# Nanobody substitutions against a Pop8-like protein

The target is the Ribonucleases P/MRP subunit Pop8-like domain-containing protein from Allomyces macrogynus.

Target sequence: MALAVTVNAANQGTYLNIKLSRPLELLELRQLIHAAATDSLGVLGGAINVDILKFRGDMAVLRIPSDHAQQLWAALSMVTSFQDTPIKIVATARDSLLLGLSAAEPIQV

Starting nanobody, numbered sequentially along the chain: QVQLQESGGGLVQAGGSLRLSCAASGSLSSRFILTWYRQAPGKQREWVATMAGETIINYASSVEGRFTLSRDNAKNTVYLQMNSLKPEDTAVYYCNLIQRKQQYWGQGTQVTVSS

Predicted starting complex, target first:
Amino acid sequence: MALAVTVNAANQGTYLNIKLSRPLELLELRQLIHAAATDSLGVLGGAINVDILKFRGDMAVLRIPSDHAQQLWAALSMVTSFQDTPIKIVATARDSLLLGLSAAEPIQV
Amino acid sequence: QVQLQESGGGLVQAGGSLRLSCAASGSLSSRFILTWYRQAPGKQREWVATMAGETIINYASSVEGRFTLSRDNAKNTVYLQMNSLKPEDTAVYYCNLIQRKQQYWGQGTQVTVSS
């Protein structure tokens, strides 16, 4: 039955505050997010549009489409290594209205 | 291929409890992601809770403190214990499993909470 027919949600984003157990460069963070999404979620995971809104070495704020937020949160939380070196990620949801993030421009490389 | 079977739904009075089960036909990987969603008539599907691997669990704010995820490794089953049920919890509950880069859905189980 057609419960699989969904209204494609607007670009309503979910915001994650992430803390890394060690600092990364911006390109490394993008690679880590992509690898985590792909390793857990497959090819569709790699296609999730993830915006990095803020990044300071070991802390970042991500904006993720709400339809995929819980899966990506889980994938990131399960990370134990990056490029054969241990790393832990703590990810928590956050309220975009309190931080003024809903209109923020993502960081471009 | 994995098949998921939800069970444990039913009719219960407000304040009551139910335990939902999501049983997988094959073994759960060490990196599984199992998510419960619910959908009430005329509403969008709502995330309820997620268990990832053996130690990572998160709950929607509307159910935190009332609902608890657990697992039985021998039965390849994840449970959702639902306490202090409210009429607002009335919905079809679906489990979703992602593992080994594949996604699986159950058929859903109805939970009805009468006032």
């Amino acid at each position: 039955m057609a419960l699989a027919v969904t209204v494609n949600a607007a670009n309503q984003g979910t915001y994650l505050n992430i803390k890394l157990s060690r600092p990364l460069e911006l390109l490394e963070l993008r690679q880590l997010i992509h690898a985590a999404a792909t390793d857990s979620l497959g090819v569709l995971g790699g296609a999730i549009n993830v915006d990095i809104l803020k990044f300071r070495g070991d802390m970042a704020v991500l904006r993720i489409p709400s339809d995929h937020a819980q899966q990506l949160w889980a994938a990131l939380s399960m990370v134990t290594s990056f490029q054969d070196t241990p790393i832990k990620i703590v990810a928590t949801a956050r309220d975009s209205l309190l931080l003024g993030l809903s209109a923020a421009e993502p960081i471009q490389v | 291929q994995v098949q998921l079977q939800e069970s444990g739904g039913g009719l219960v009075q407000a304040g009551g409890s139910l335990r939902l089960s999501c049983a997988a036909s094959g073994s759960l990987s060490s990196r599984f992601i199992l998510t419960w969603y619910r959908q009430a008539p005329g509403k969008q599907r709502e995330w309820v809770a997620t268990m990832a691997g053996e130690t990572i669990i998160n709950y929607a704010s509307s159910v935190e403190g009332r609902f608890t995820l657990s697992r039985d490794n021998a039965k390849n089953t994840v449970y959702l214990q639902m306490n202090s049920l409210k009429p607002e919890d009335t919905a079809v509950y679906y489990c979703n499993l992602i593992q080994r880069k594949q996604q699986y859905w159950g058929q859903g189980t109805q939970v009805t909470v009468s006032s």

Every structure and binding outcome here comes from computation, not experiment.

## 1. Position 33

Would dropping I to T at position 33 from the panel mean missing a better binder? No, predicted binding declines sharply.

In the parent sequence, I33 of CDR1 rests against the target's helical A74 and M78. With threonine, the binder has no reliable modelled pose. A smaller, polar side chain probably suits this greasy patch poorly.

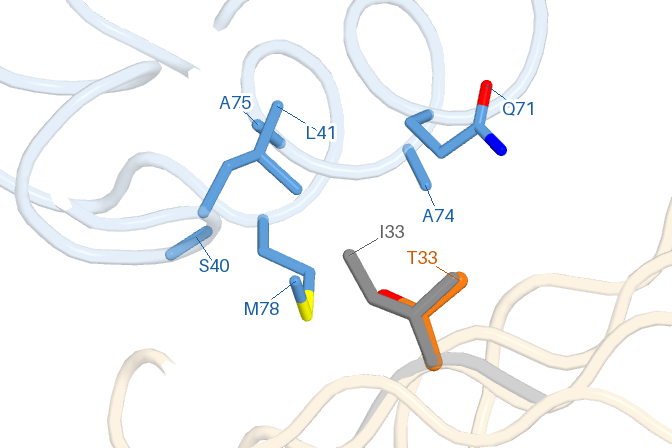
I to T at position 33, laid onto the parent's pose, with the old side chain gray, the new one orange and target residues including A74 and M78 blue. Here and below, any dashes link polar atoms that lie close in one sampled model; the text follows the consensus of the predictions, so the two can differ.

## 2. Positions 33 and 58

What is the expected outcome of I to L at position 33 with N to D at position 58? Greatly diminished binding.

Leucine branches differently from the isoleucine that meets target A74 and M78, while aspartate adds charge where CDR2's N58 lies against target W73. No dependable pose emerges, and either substitution could be responsible.

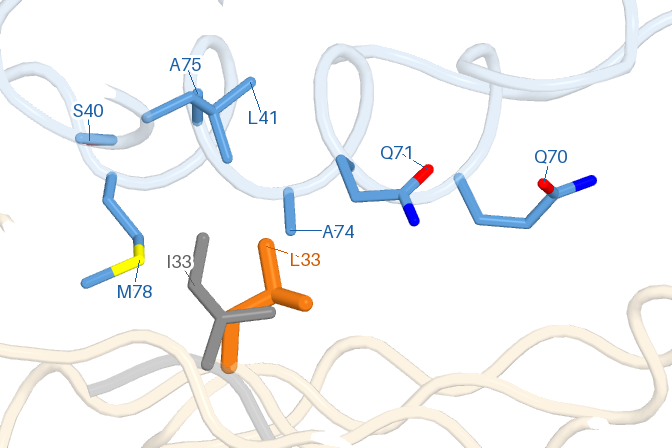
I to L at position 33, near target A74 and M78.

## 3. Position 33

Is I to Y at position 33 beneficial, detrimental or neutral? Strongly detrimental, by prediction.

Again the binder finds no convincing placement. Tyrosine's ring may be too bulky for the space beside target A74 and M78. Taken with threonine, this suggests a site sensitive to both size and polarity.

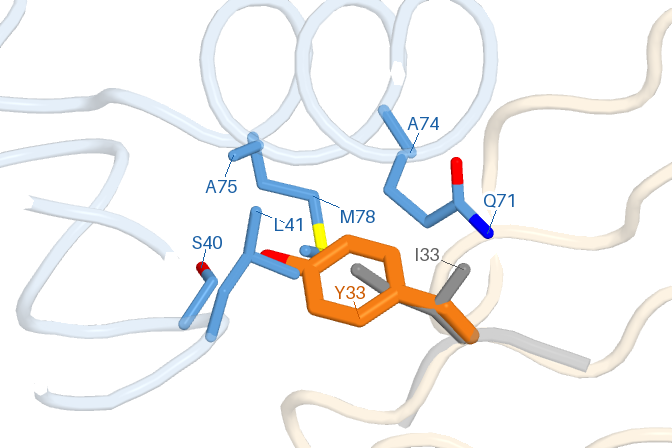
I to Y at position 33, laid onto the parent's pose near target A74 and M78.

## 4. Positions 31 and 33

Is a variant with R to S at position 31 and I to T at position 33 likely to gain or lose affinity? It is predicted to lose a great deal.

The parent's R31, in CDR1, hydrogen-bonds to target S40 and the backbone of M78, and also leans on M78. The variant has no trustworthy pose, but threonine did that alone, so we learn little about serine.

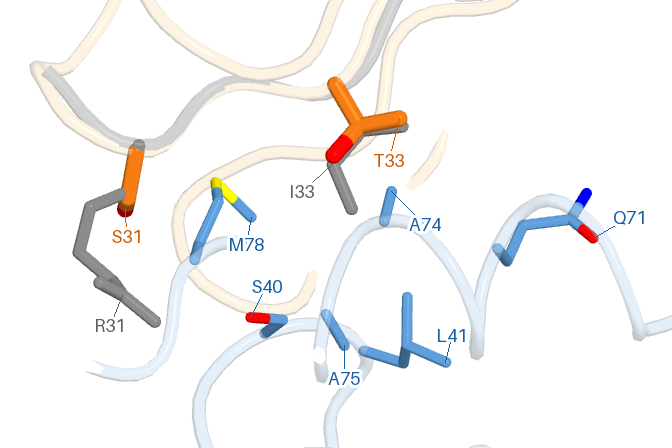
R to S at position 31 and I to T at position 33, laid onto the parent's pose near target S40, A74 and M78.

## 5. Positions 29 and 100

How do S to A at position 29 and R to N at position 100 alter recognition of the target? Predicted recognition is essentially unchanged.

Neither position, in CDR1 and CDR3 respectively, makes a lasting target contact before or after, which probably explains the tolerance. The parent sequence stays as it is.

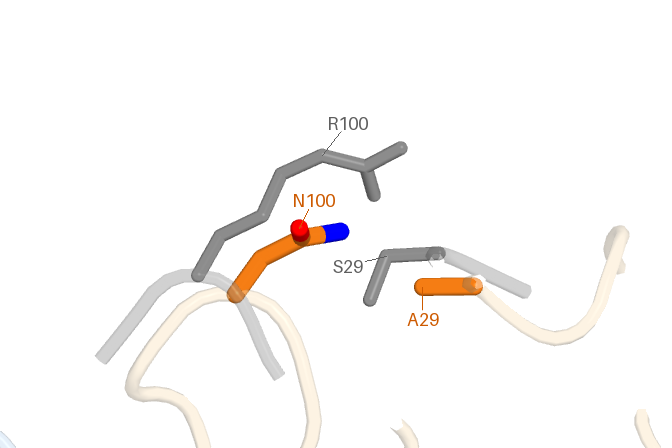
S to A at position 29 and R to N at position 100, with no target residue near enough to draw.

## 6. Positions 33 and 56

After I to R at position 33 and I to L at position 56, how well does this nanobody bind? Far less well, the prediction says.

Arginine brings a long, charged chain to the target's A74 and M78 patch. Leucine reshapes a CDR2 residue that covers target W73, S77 and M78. The resulting pose is too uncertain to read, and the effects cannot be separated.

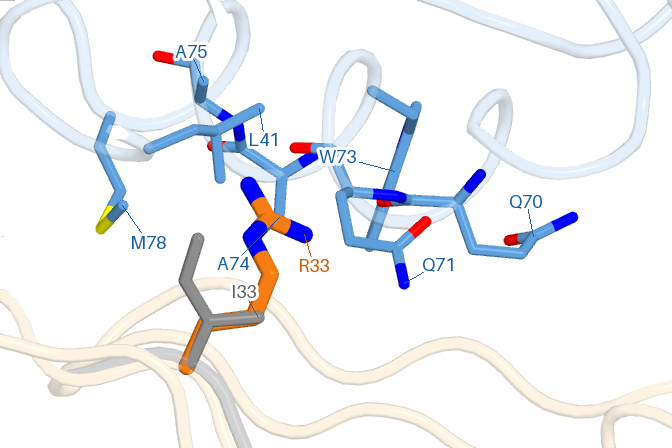
I to R at position 33, laid onto the parent's pose near target A74 and M78.

## 7. Position 98

Would leaving out I to F at position 98 mean missing a better binder? Yes, it is predicted to bind better.

In CDR3, I98 touches target L41 and Q71. Phenylalanine keeps both and reaches L44, so the larger ring plausibly covers more hydrophobic surface. Elsewhere, binder I33 picks up target A75, while binder R31 loses its bond to S40 and binder A52 leaves A74. F98 joins the parent sequence.

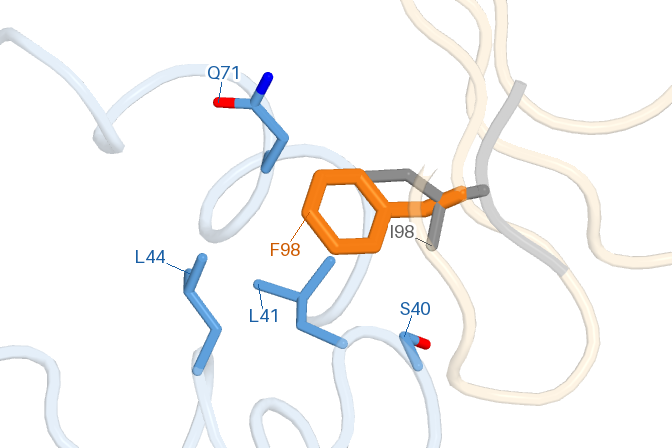
I to F at position 98, near target L41, L44 and Q71.

## 8. Position 33

With F98 in place, what should we expect from I to T at position 33? Much weaker predicted binding.

I33 now nestles among target Q71, A74, A75 and M78. Threonine once more leaves the pose unresolved, so the new ring apparently cannot compensate for disturbing this patch.

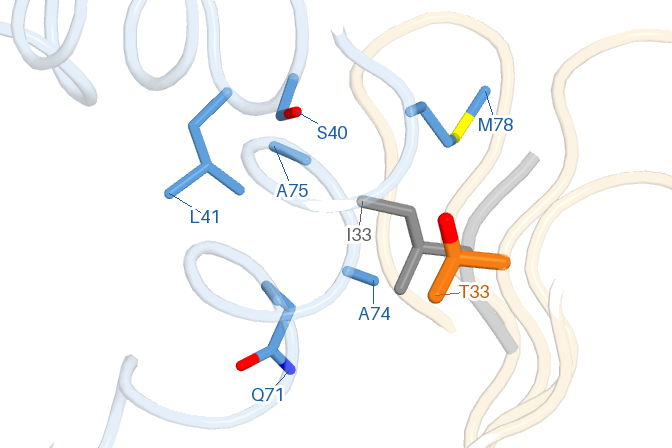
I to T at position 33, near target Q71, A74, A75 and M78.

## 9. Position 101

Which label fits K to Y at position 101: beneficial, detrimental or neutral? Highly detrimental to predicted binding.

K101 in CDR3 lies along target D39 and G42, whereas tyrosine retains only G42. Removing a positive charge beside the acidic D39 may be the cost. Binder R31 also swaps its hydrogen bond from the target's M78 backbone to S40.

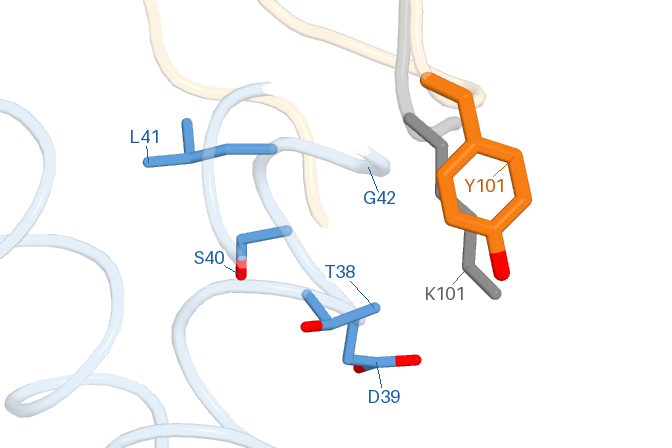
K to Y at position 101, near target D39 and G42.

## 10. Positions 33 and 96

Should I to V at position 33 with N to Q at position 96 raise or lower affinity? Predicted affinity falls.

Valine, a carbon shorter, holds on to target A74 but gives up Q71, A75 and M78. In CDR3, glutamine hydrogen-bonds to target Q71, which N96 only grazes. Lost packing may outweigh that bond, though neither substitution is tested alone.

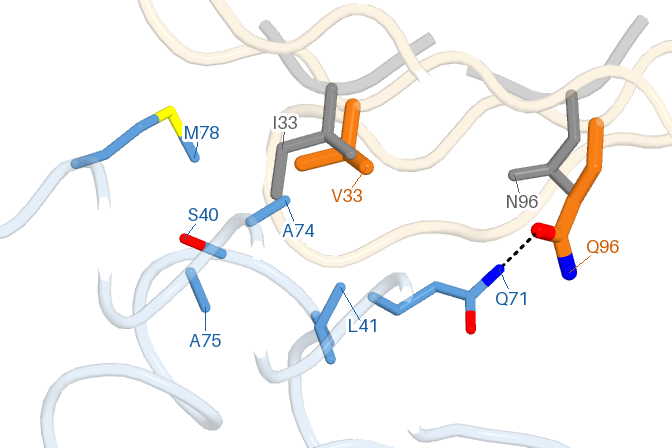
I to V at position 33 and N to Q at position 96, near target Q71, A74, A75 and M78.

## 11. Positions 58 and 103

What do N to R at position 58 and Q to E at position 103 do to recognition? It is predicted to improve.

Arginine preserves the contact with target W73 and adds a hydrogen bond to S77, although binder T50 and I56 come away from W73. In CDR3, Q103 skims target L44, and glutamate only brushes L44 and H68. The contacts point toward arginine, but the gain belongs to the pair, and both enter the parent sequence.

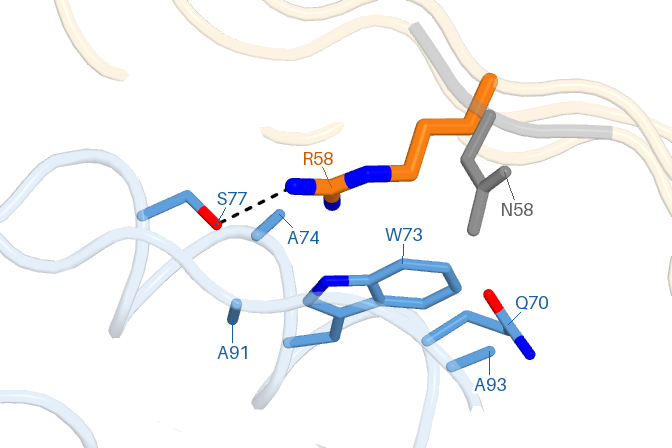
N to R at position 58, near target W73 and S77.

## 12. Position 58

How well does the nanobody bind after R to E at position 58? Much less well than its parent, by prediction.

Glutamate still meets target W73 but loses the hydrogen bond to S77. The charge reversal may matter too, since an aromatic ring's face generally favors a positive neighbor over a negative one.

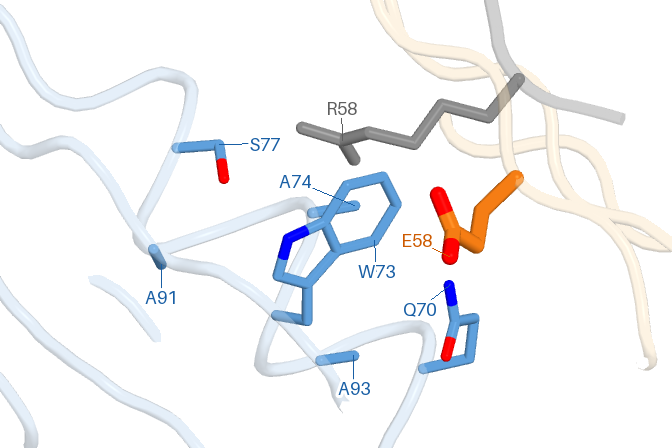
R to E at position 58, near target W73 and S77.

## 13. Positions 33 and 58

Would skipping I to P at position 33 with R to G at position 58 mean overlooking a better binder? No, expected binding drops steeply.

Proline constrains the backbone at the target's A74 and M78 patch, and glycine removes the side chain that engages target W73 and S77. No credible pose remains, and either could account for that.

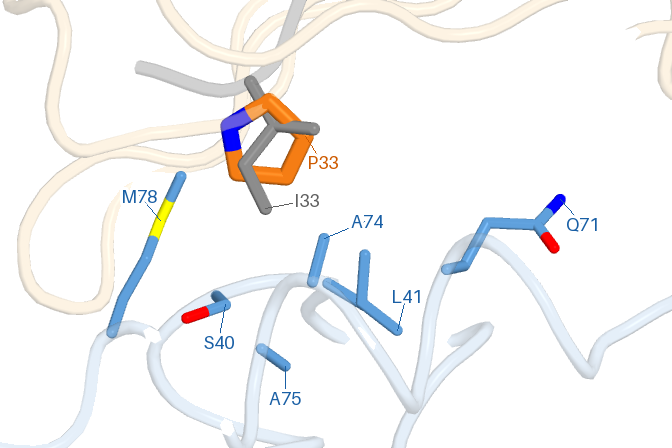
I to P at position 33, near target Q71, A74, A75 and M78.

## 14. Position 58

What is the likely outcome of R to W at position 58? Diminished binding is predicted.

Tryptophan spreads across target W73, A74 and S77 without making arginine's hydrogen bond to S77. The loss is milder than with glutamate, suggesting that broader packing only partly replaces the bond and positive charge.

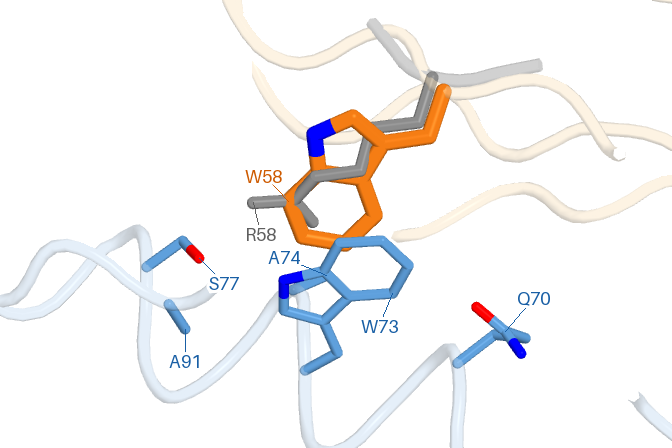
R to W at position 58, near target W73, A74 and S77.

## 15. Position 96

Does N to S at position 96 count as beneficial, detrimental or neutral? Detrimental, in the prediction.

In the current parent, N96 hydrogen-bonds to target Q71. Serine makes only glancing contact, so it is probably too short to sustain the bond.

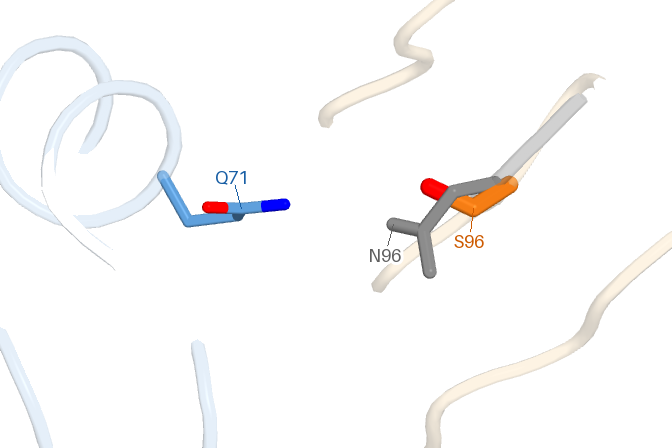
N to S at position 96, near target Q71.

## 16. Positions 53 and 101

Is affinity likely to rise or fall with G to L at position 53 and K to H at position 101? It is predicted to fall a long way.

In CDR2, leucine presses against target M78, which glycine hardly reaches, and binder I56 gains M78 too. Histidine keeps lysine's contacts with target D39 and G42 and bonds to the T38 backbone. Binder R31 loses its bond to the M78 backbone.

These mostly richer contacts don't explain the decline. Losing lysine's charge or glycine's flexibility might contribute.

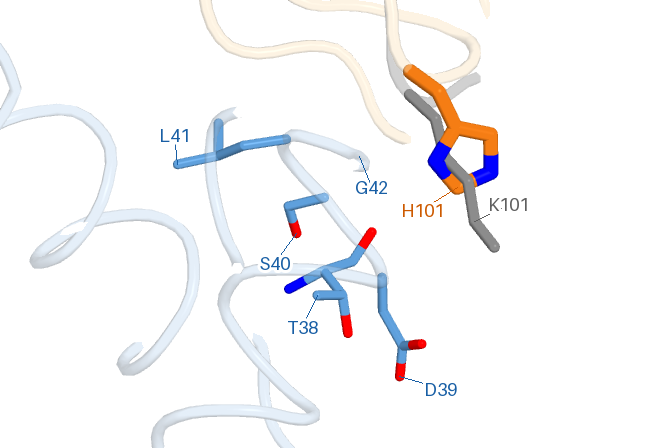
K to H at position 101, near target T38, D39 and G42.

## 17. Positions 58 and 98

How is recognition affected by R to L at position 58 and F to Q at position 98? It worsens greatly in the prediction.

Leucine touches target W73 and A74 but cannot hydrogen-bond to S77. F98 sits against target L41, L44, H68 and Q71, while glutamine merely skims L41 and Q71. Binder W47 gains W73, but I33 loses Q71 and A75, and R31 loses its M78 backbone bond. Both substitutions plausibly contribute.

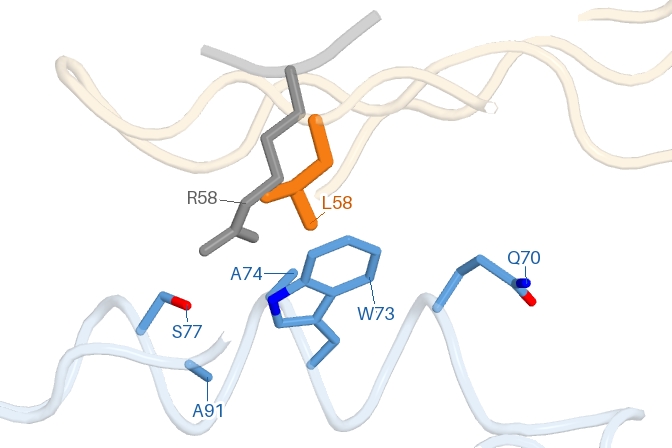
R to L at position 58, near target W73, A74 and S77.

## 18. Position 52

After A to L at position 52, how does the nanobody fare? It is predicted to bind far less well.

A52 in CDR2 touches target M78, and leucine adds A74. However, the pose shifts, separating binder I33 from Q71 and A75, and binder I56 from S77. The extra bulk seems to act as a wedge.

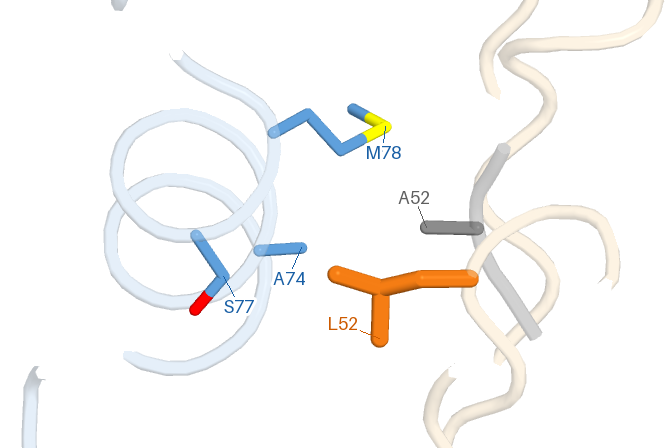
A to L at position 52, near target A74, S77 and M78.

## 19. Position 31

Would dropping R to E at position 31 mean missing a better binder? No, predicted binding is about the same, and the parent sequence stays.

Glutamate gives up arginine's backbone hydrogen bond and packing at target M78, leaving only a faint touch. Those contacts appear dispensable, so losing that bond probably doesn't explain the earlier declines.

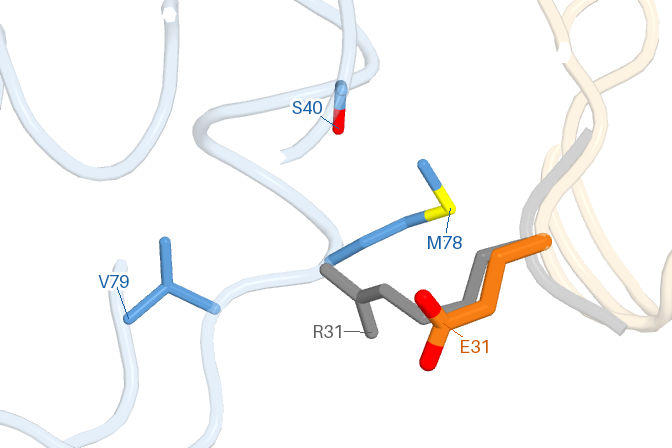
R to E at position 31, near target S40 and M78.

## What this target wants

The best design carries N to R at position 58, I to F at position 98 and Q to E at position 103. It is predicted to bind far better than the starting nanobody, with a confidently modelled interface.

Final sequence: QVQLQESGGGLVQAGGSLRLSCAASGSLSSRFILTWYRQAPGKQREWVATMAGETIIRYASSVEGRFTLSRDNAKNTVYLQMNSLKPEDTAVYYCNLFQRKQEYWGQGTQVTVSS

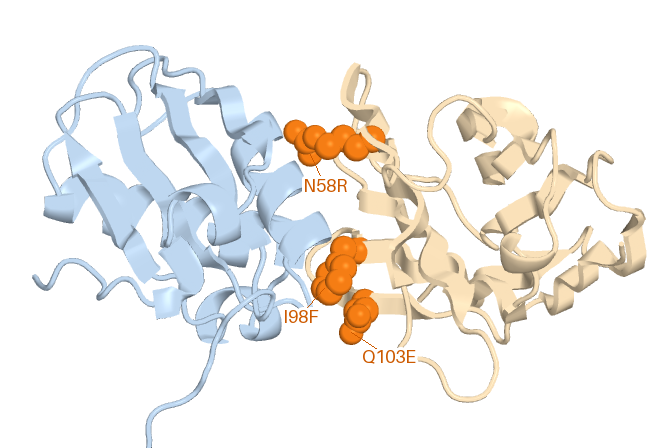
The final complex, with the target pale blue, the binder pale orange and side chains that differ from the start as orange spheres.

The predictions favor closely fitted hydrophobic side chains at the center: isoleucine at binder position 33 against target A74, A75 and M78, and phenylalanine at 98 against target L41, L44 and Q71. Around them, they favor arginine at 58 for target W73 and S77, a side chain at 96 that can hydrogen-bond to target Q71, and lysine at 101 beside target D39. The binder's framework residues Y37 and W47 also meet target Q71 and Q70, respectively, though neither was varied.

Binder positions 29, 31 and 100 look tolerant of the substitutions tried. The predictions argue against replacing I33, putting an acid at 58, trading K101 for a ring, or adding bulk at 52, where a small side chain seems to let its neighbors stay seated.